# Mutations in a minibinder against bacterial acylphosphatase

An exposed leucine on a helix of bacterial acylphosphatase marked the middle of the target site. Aromatic side chains lay to one side of it, and a neighbouring helix presented glutamate, histidine and arginine residues. All structures and binding effects described here were computed, and none was measured.

Target sequence: MIRYHIIVQGRVQGVGFRYFVQYTASLLNITGTATNLDNGDVEIFAQGDNEHVDAFLARVKRGNGFSRVIECKVEELPSLEKEKSFRIV

Starting binder, 66 residues: ETMLNKVIRAMSDPDFHELMSLLMQYKGGKISEEEFKREVYKLLKRMGYSDAEIQEAIRQLINMLQ

Computed backbone of the complex, before any changes:
Amino acid sequence: MIRYHIIVQGRVQGVGFRYFVQYTASLLNITGTATNLDNGDVEIFAQGDNEHVDAFLARVKRGNGFSRVIECKVEELPSLEKEKSFRIV
Amino acid sequence: ETMLNKVIRAMSDPDFHELMSLLMQYKGGKISEEEFKREVYKLLKRMGYSDAEIQEAIRQLINMLQ
């Protein structure tokens, strides 16, 4: 079990990117959130089994074909005990 | 590890993006569950999975989406 805080920089708002992130997380049993920030970035919290979170991050970095991910800033956080889903907030 | 997770981790980017497009169409109401299952079946068949593997992965996918 690992938890990441991820800031995704690039053309990542207004192109269905948060839905791409949400469904990717669901397919890999990742819990957390995705939020559009005022500066045009997307903020992600992602938690799950280490291999699944690594696969999730790799997919996020590659994007959904309509987005352009320039950079991901990633920081490890302590895991949460009672997170059940991945939500867009 | 579920059959669905195994399939997702093995997908090429083009195949994964095709699956995402189908998911968004289905959840957005543009295609029915039956059309969604049919198109996912075609995708996984093209990837070389057996009928049994595809049926299991689709069952897991539908259950996850409920």

In the starting model, binder helix 1 lay against target Leu27, Leu28, Glu51 and His52. Helix 2 covered target Tyr19, Phe20 and Tyr23 and reached Arg59 and Arg62, while helix 4 met target Ser26 and Leu27. Each design was made from the best design so far and compared with it.

## 1. L23I

With L23I in place, the binder was predicted to match the starting design. Binder Leu23, in helix 2, rested against target Leu27; isoleucine kept that contact and also reached target Tyr23. The similarly sized hydrophobic side chains seemed interchangeable, and leucine was retained.

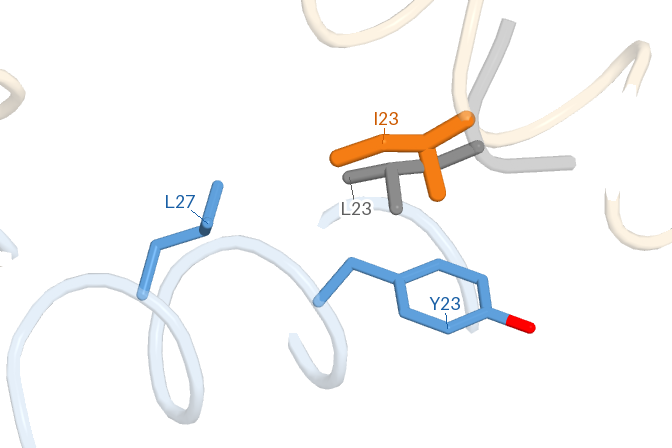
L23I beside target Tyr23 and Leu27, with the old side chain in gray, the new one in orange and target residues in blue. These views use one predicted model apiece and draw its polar contacts as dashes; only those that persist from model to model count as bonds in the text.

## 2. M24F

Predicted binding under M24F was improved. Both methionine and phenylalanine at this helix 2 position contacted target Tyr19, Phe20 and Tyr23. Since the partners were unchanged, the gain may have come from a rigid, flat ring fitting the aromatic patch better than a flexible chain. M24F was carried forward.

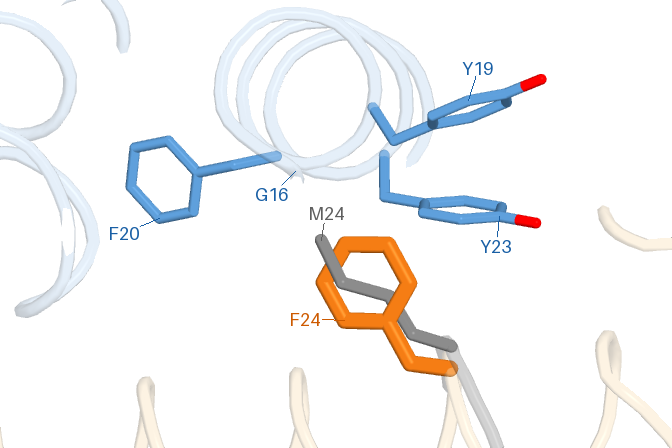
M24F with target Gly16, Tyr19, Phe20 and Tyr23.

## 3. E1S and L23Y

When E1S and L23Y were made together, predicted binding fell sharply. Binder Glu1 had hydrogen-bonded to target His52, and binder Leu23 had only grazed target Leu27. The variant could not be placed reliably on the target, so its contacts were unknown. Tyrosine may have been too bulky, but this design did not separate the mutations, and neither was kept.

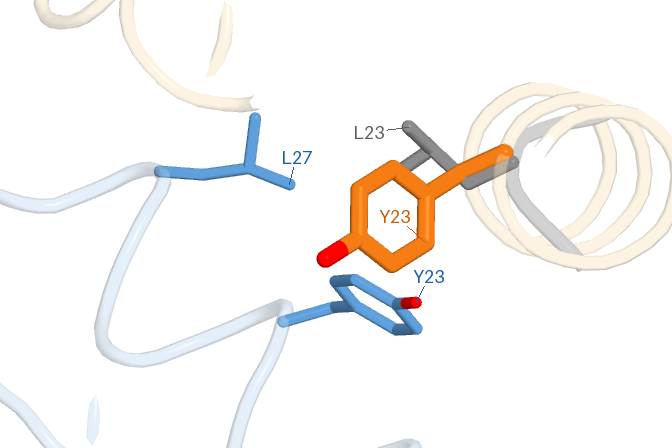
L23Y near target Tyr23 and Leu27, with the variant laid onto the earlier design's pose.

## 4. H17D

The modelled complex suggested that H17D tightened binding greatly relative to the best design so far. Binder His17, in helix 2, had hydrogen-bonded to the backbone of target Gly63. Aspartate instead formed a salt bridge with target Arg62, already a partner of binder Asp13. The added charge pairing probably explained the gain, which came although binder Phe16 lost contact with target Leu27 and binder Leu65 with target Tyr23. H17D was carried forward.

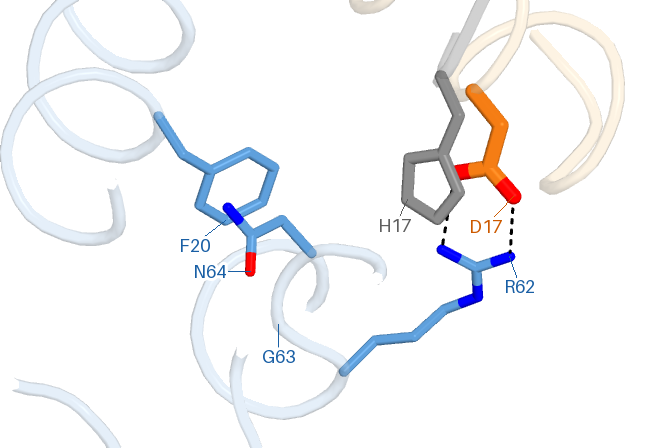
H17D with target Phe20, Arg62, Gly63 and Asn64.

## 5. I8P

With I8P in place, the binder was predicted to fall far short of the best design so far. Binder Ile8 had sat against target Leu27 and Leu28, whereas the proline variant yielded no dependable pose. Proline lacks the amide hydrogen used in helical hydrogen bonding and probably distorted helix 1. The mutation was dropped.

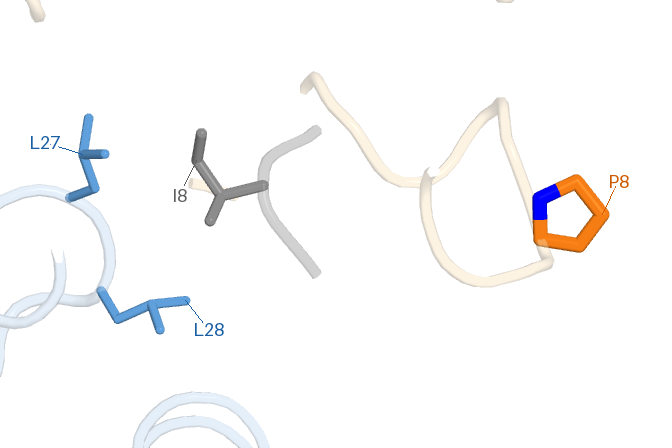
I8P near target Leu27 and Leu28, with the variant superposed on the earlier design's pose.

## 6. N5R

Computed binding under N5R was impaired. Binder Asn5, in helix 1, had hydrogen-bonded to the backbone of target Leu27 and touched His52. Arginine lay along target Leu28, Asn29 and His52 without that bond, while binder Glu1 and Leu4 lost their packing against target His52 and Leu27, respectively. The long, charged side chain may have unsettled this end of the helix. Asparagine stayed.

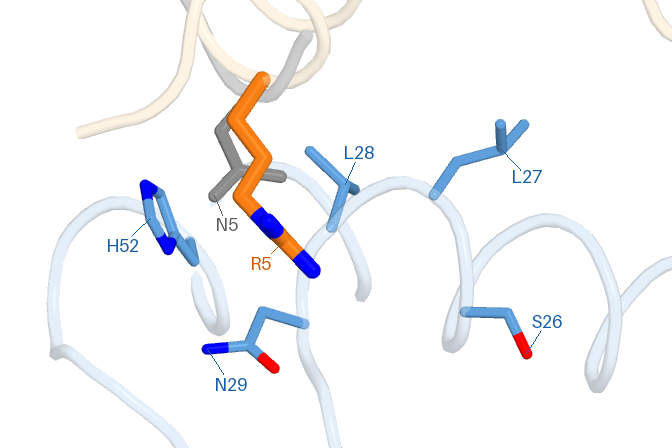
N5R with target Ser26, Leu27, Leu28, Asn29 and His52.

## 7. L23P and M64K

When L23P and M64K were introduced, predicted binding dropped steeply. Proline kept the leucine's contact with target Tyr23, but neighbouring binder Phe24 lost target Tyr19 and Phe20. In helix 4, lysine preserved the methionine's contacts with target Ser26 and Leu27 and added hydrogen bonds to the Ser26 backbone and Asn29. Distortion of helix 2 by proline was a plausible cause, although the lysine could not be excluded. Both mutations were discarded.

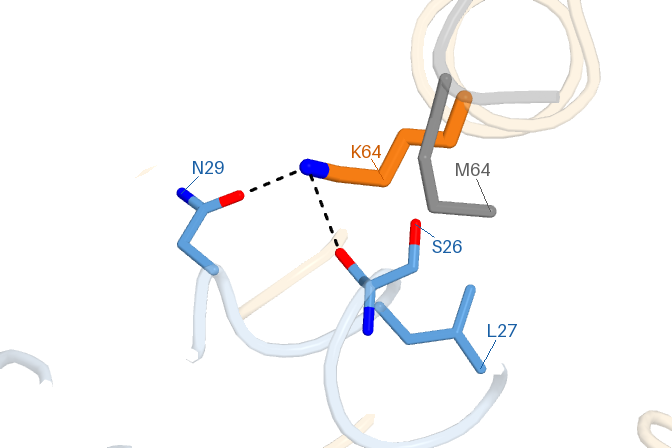
M64K with target Ser26, Leu27 and Asn29.

## 8. R9A and L19V

The model suggested that R9A with L19V loosened binding. Binder Arg9, in helix 1, had leaned on target Glu51 and His52 and formed a salt bridge with the glutamate; alanine merely brushed target Leu28, His52 and Arg59. In helix 2, binder Leu19 had skimmed target Leu27, and valine made no consistent contact. Either reduction in size could have cost packing, and neither was kept.

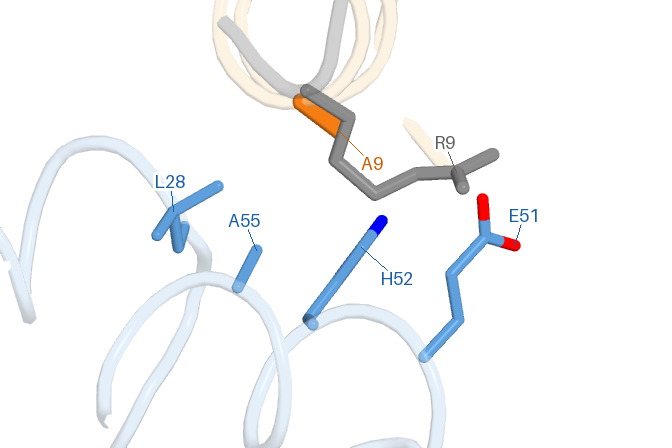
R9A with target Leu28, Glu51, His52 and Ala55.

## 9. I8V and R9L

With I8V and R9L in helix 1, the binder was predicted to outbind the best design so far. Valine kept the isoleucine's contacts with target Leu27 and Leu28. Leucine gave up the arginine's salt bridge but still touched target Glu51 and His52, and it added Leu28. Hydrophobic packing may have been worth more here than an exposed ion pair. Both mutations were carried forward.

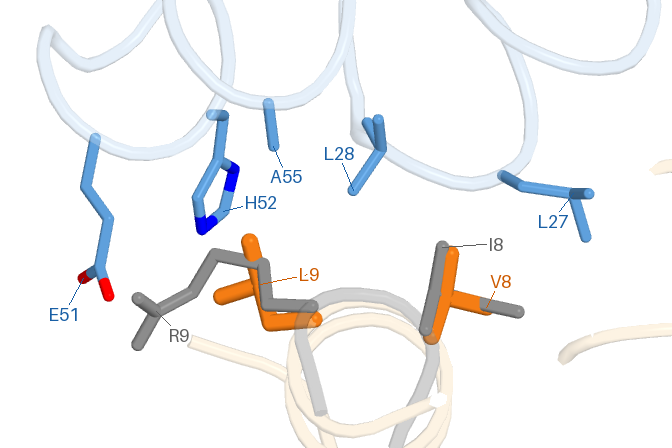
I8V and R9L with target Leu27, Leu28, Glu51, His52 and Ala55.

## 10. L23W and K27F

Predicted binding under L23W and K27F was severely impaired. Binder Leu23 had contacted target Tyr23 and Leu27, but tryptophan reached only the tyrosine. Binder Lys27, a turn further along helix 2, had also lain against target Tyr23, whereas phenylalanine found no lasting partner. One or both rings apparently fitted this edge of the site poorly, and the pair was dropped.

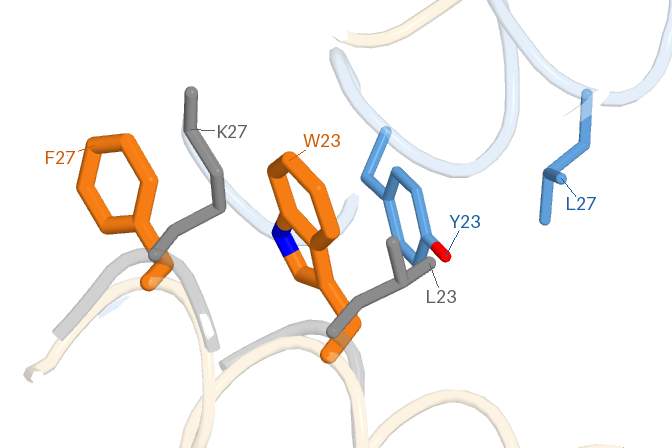
L23W and K27F with target Tyr23 and Leu27.

## 11. F16Y

When F16Y was made, predicted binding stayed about level. Binder Phe16, in helix 2, nestled against target Phe20, Thr24 and Arg59. Tyrosine kept these partners, touched target Leu27 and hydrogen-bonded to Thr24, while binder Leu19 lost its contact with target Leu27. The new bond may only have repaid the cost of removing water from the hydroxyl. Phenylalanine was retained.

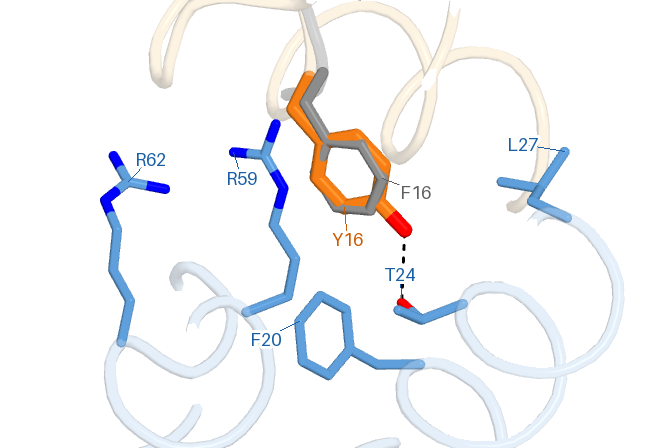
F16Y with target Phe20, Thr24, Leu27, Arg59 and Arg62.

## 12. M64V

The modelled complex suggested that M64V left binding essentially unchanged. Binder Met64 spanned target Ser26 and Leu27, and the shorter valine reached only Ser26. The contact between helix 4 and target Leu27 therefore seemed to contribute little. Methionine stayed.

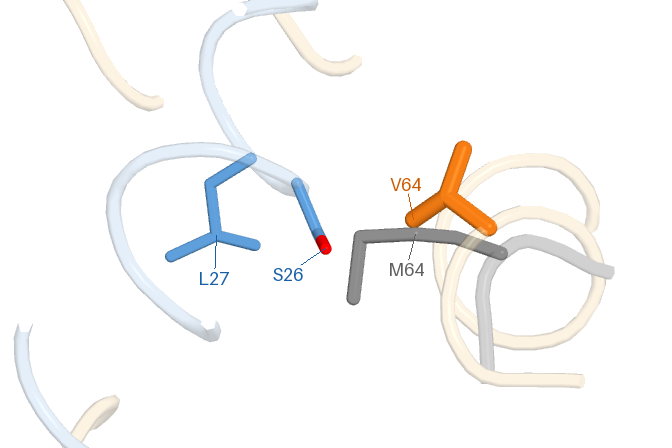
M64V with target Ser26 and Leu27.

## 13. L9N and M64K

With L9N and M64K in place, the binder was predicted to underperform the best design so far by a wide margin. Binder Leu9 had rested against target Leu28, Glu51 and His52, whereas asparagine made only glancing contact with Leu28, His52 and Ala55. Binder Lys64 kept target Ser26 but lost Leu27. Weaker hydrophobic packing at position 9 was a plausible cause, but M64K was also present in design 7 and may have contributed to both declines. Neither mutation was kept.

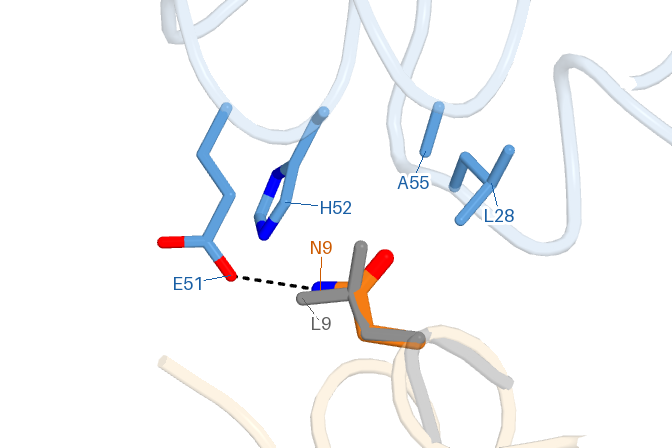
L9N with target Leu28, Glu51, His52 and Ala55.

## 14. Q60L

Computed binding under Q60L was preserved. Neither glutamine nor leucine at this helix 4 position engaged the target consistently, which probably explained the lack of effect. Glutamine was retained.

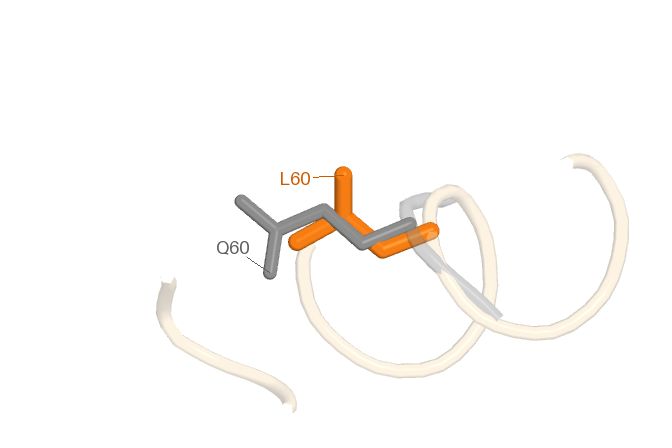
Q60L, with no target residue close enough to be drawn.

## 15. N5L

When N5L was introduced, predicted binding held roughly steady. Leucine lost the asparagine's hydrogen bond to the backbone of target Leu27, but kept His52 and gained Leu28. Elsewhere, binder Leu9 lost contact with target Glu51, and binder Phe16 with target Phe20. The hydrogen bond seemed replaceable by nonpolar contact, so its loss alone was unlikely to explain N5R. N5L was not adopted.

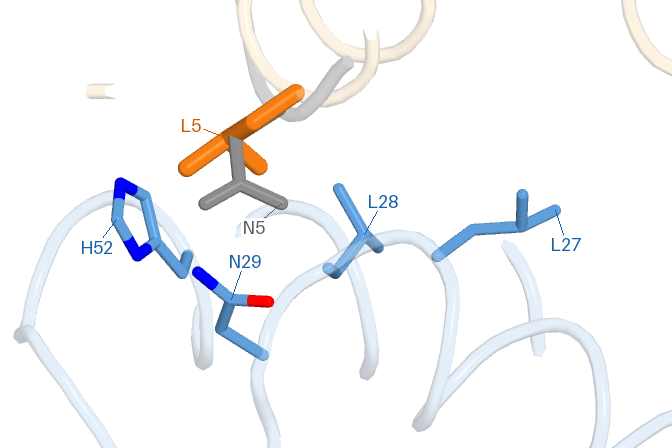
N5L with target Leu27, Leu28, Asn29 and His52.

## 16. V8I

The model suggested that V8I did not appreciably change binding. The restored isoleucine met target Leu27 and Leu28, as valine had. Because this reversion left binder Leu9 in place, it pointed to R9L as the source of the gain in design 9. Valine remained.

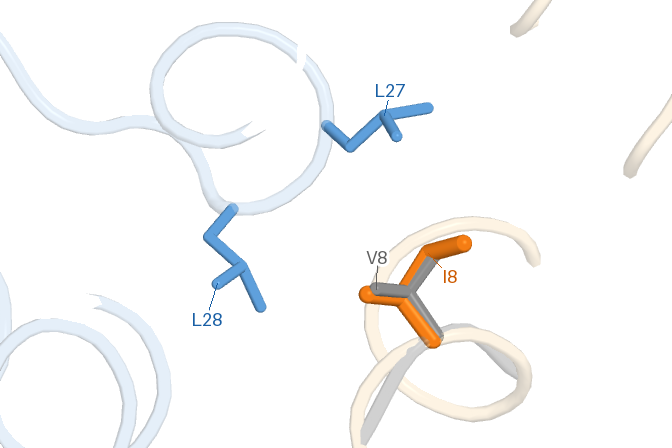
V8I with target Leu27 and Leu28.

## 17. E1S

With E1S alone, the binder was predicted to match the best design so far. Serine kept the N-terminal glutamate's hydrogen bond to target His52 and removed a negative charge near target Glu51, with no evident benefit. This implicated L23Y in the decline of design 3, although the surrounding sequence had since changed. Glutamate was retained.

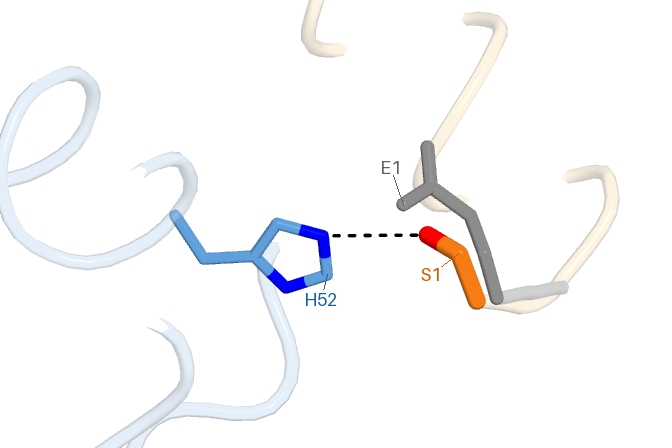
E1S with target His52.

## 18. D13I

Predicted binding under D13I was weakened. Binder Asp13, early in helix 2, had formed salt bridges with target Arg59 and Arg62, whereas isoleucine only lay against Arg62. The hydrogen bond from target Arg59 to the binder backbone also moved from Met11 to Val8. Lost charge pairing was the likely cause, and aspartate stayed.

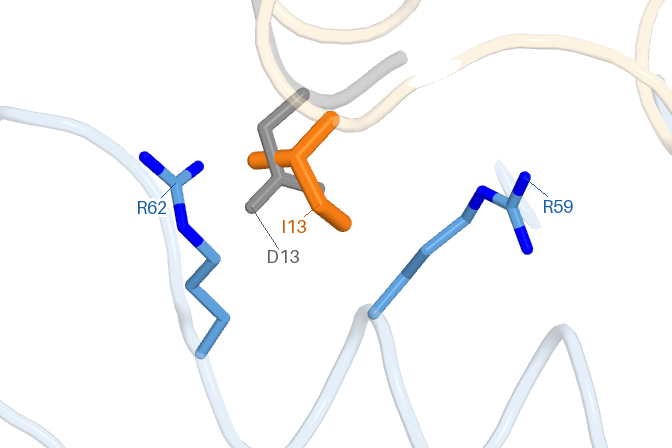
D13I with target Arg59 and Arg62.

## 19. N5T

When N5T was made, predicted binding stayed about the same. Threonine reproduced the asparagine's hydrogen bond to the backbone of target Leu27 and its contact with His52, and also touched Leu28. One small polar residue apparently stood in for another, and the mutation was not carried forward.

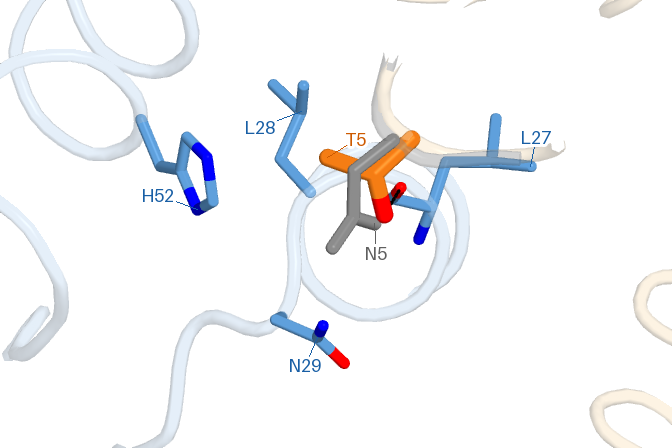
N5T with target Leu27, Leu28, Asn29 and His52.

## The final design and the site's preferences

The best design overall was design 9, carrying I8V, R9L, H17D and M24F. It was predicted to bind far better than the starting binder, and its interface was modelled with confidence.

Final sequence: ETMLNKVVLAMSDPDFDELMSLLFQYKGGKISEEEFKREVYKLLKRMGYSDAEIQEAIRQLINMLQ

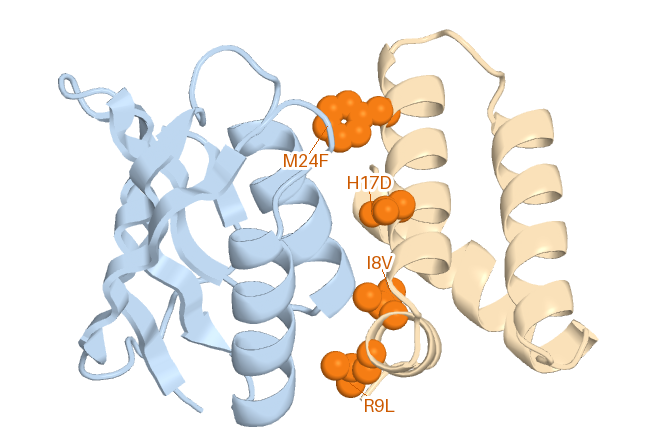
The whole final complex, with the target in pale blue, the binder in pale orange and the side chains that differ from the start as orange spheres.

The predictions favored aspartates at binder positions 13 and 17, facing the positive patch of target Arg59 and Arg62. Further along helix 2, they favored phenylalanine over methionine at position 24, against target Tyr19, Phe20 and Tyr23. Position 16 accepted phenylalanine or tyrosine, and position 23 leucine or isoleucine. In helix 1, they favored aliphatic cover for target Leu27 and Leu28, with valine or isoleucine at position 8 and leucine at position 9. Binder Leu4 and Met20 also lined the interface but were never varied.

Binder position 5 accepted asparagine, threonine or leucine, and positions 1, 60 and 64 tolerated the single mutations tried. The predictions disfavored proline within the contacting helices, arginine at position 5 and loss of the acid at position 13. On the less direct evidence of paired mutations, they also argued against large rings at positions 23 and 27, small or short polar residues at position 9, and possibly lysine at position 64.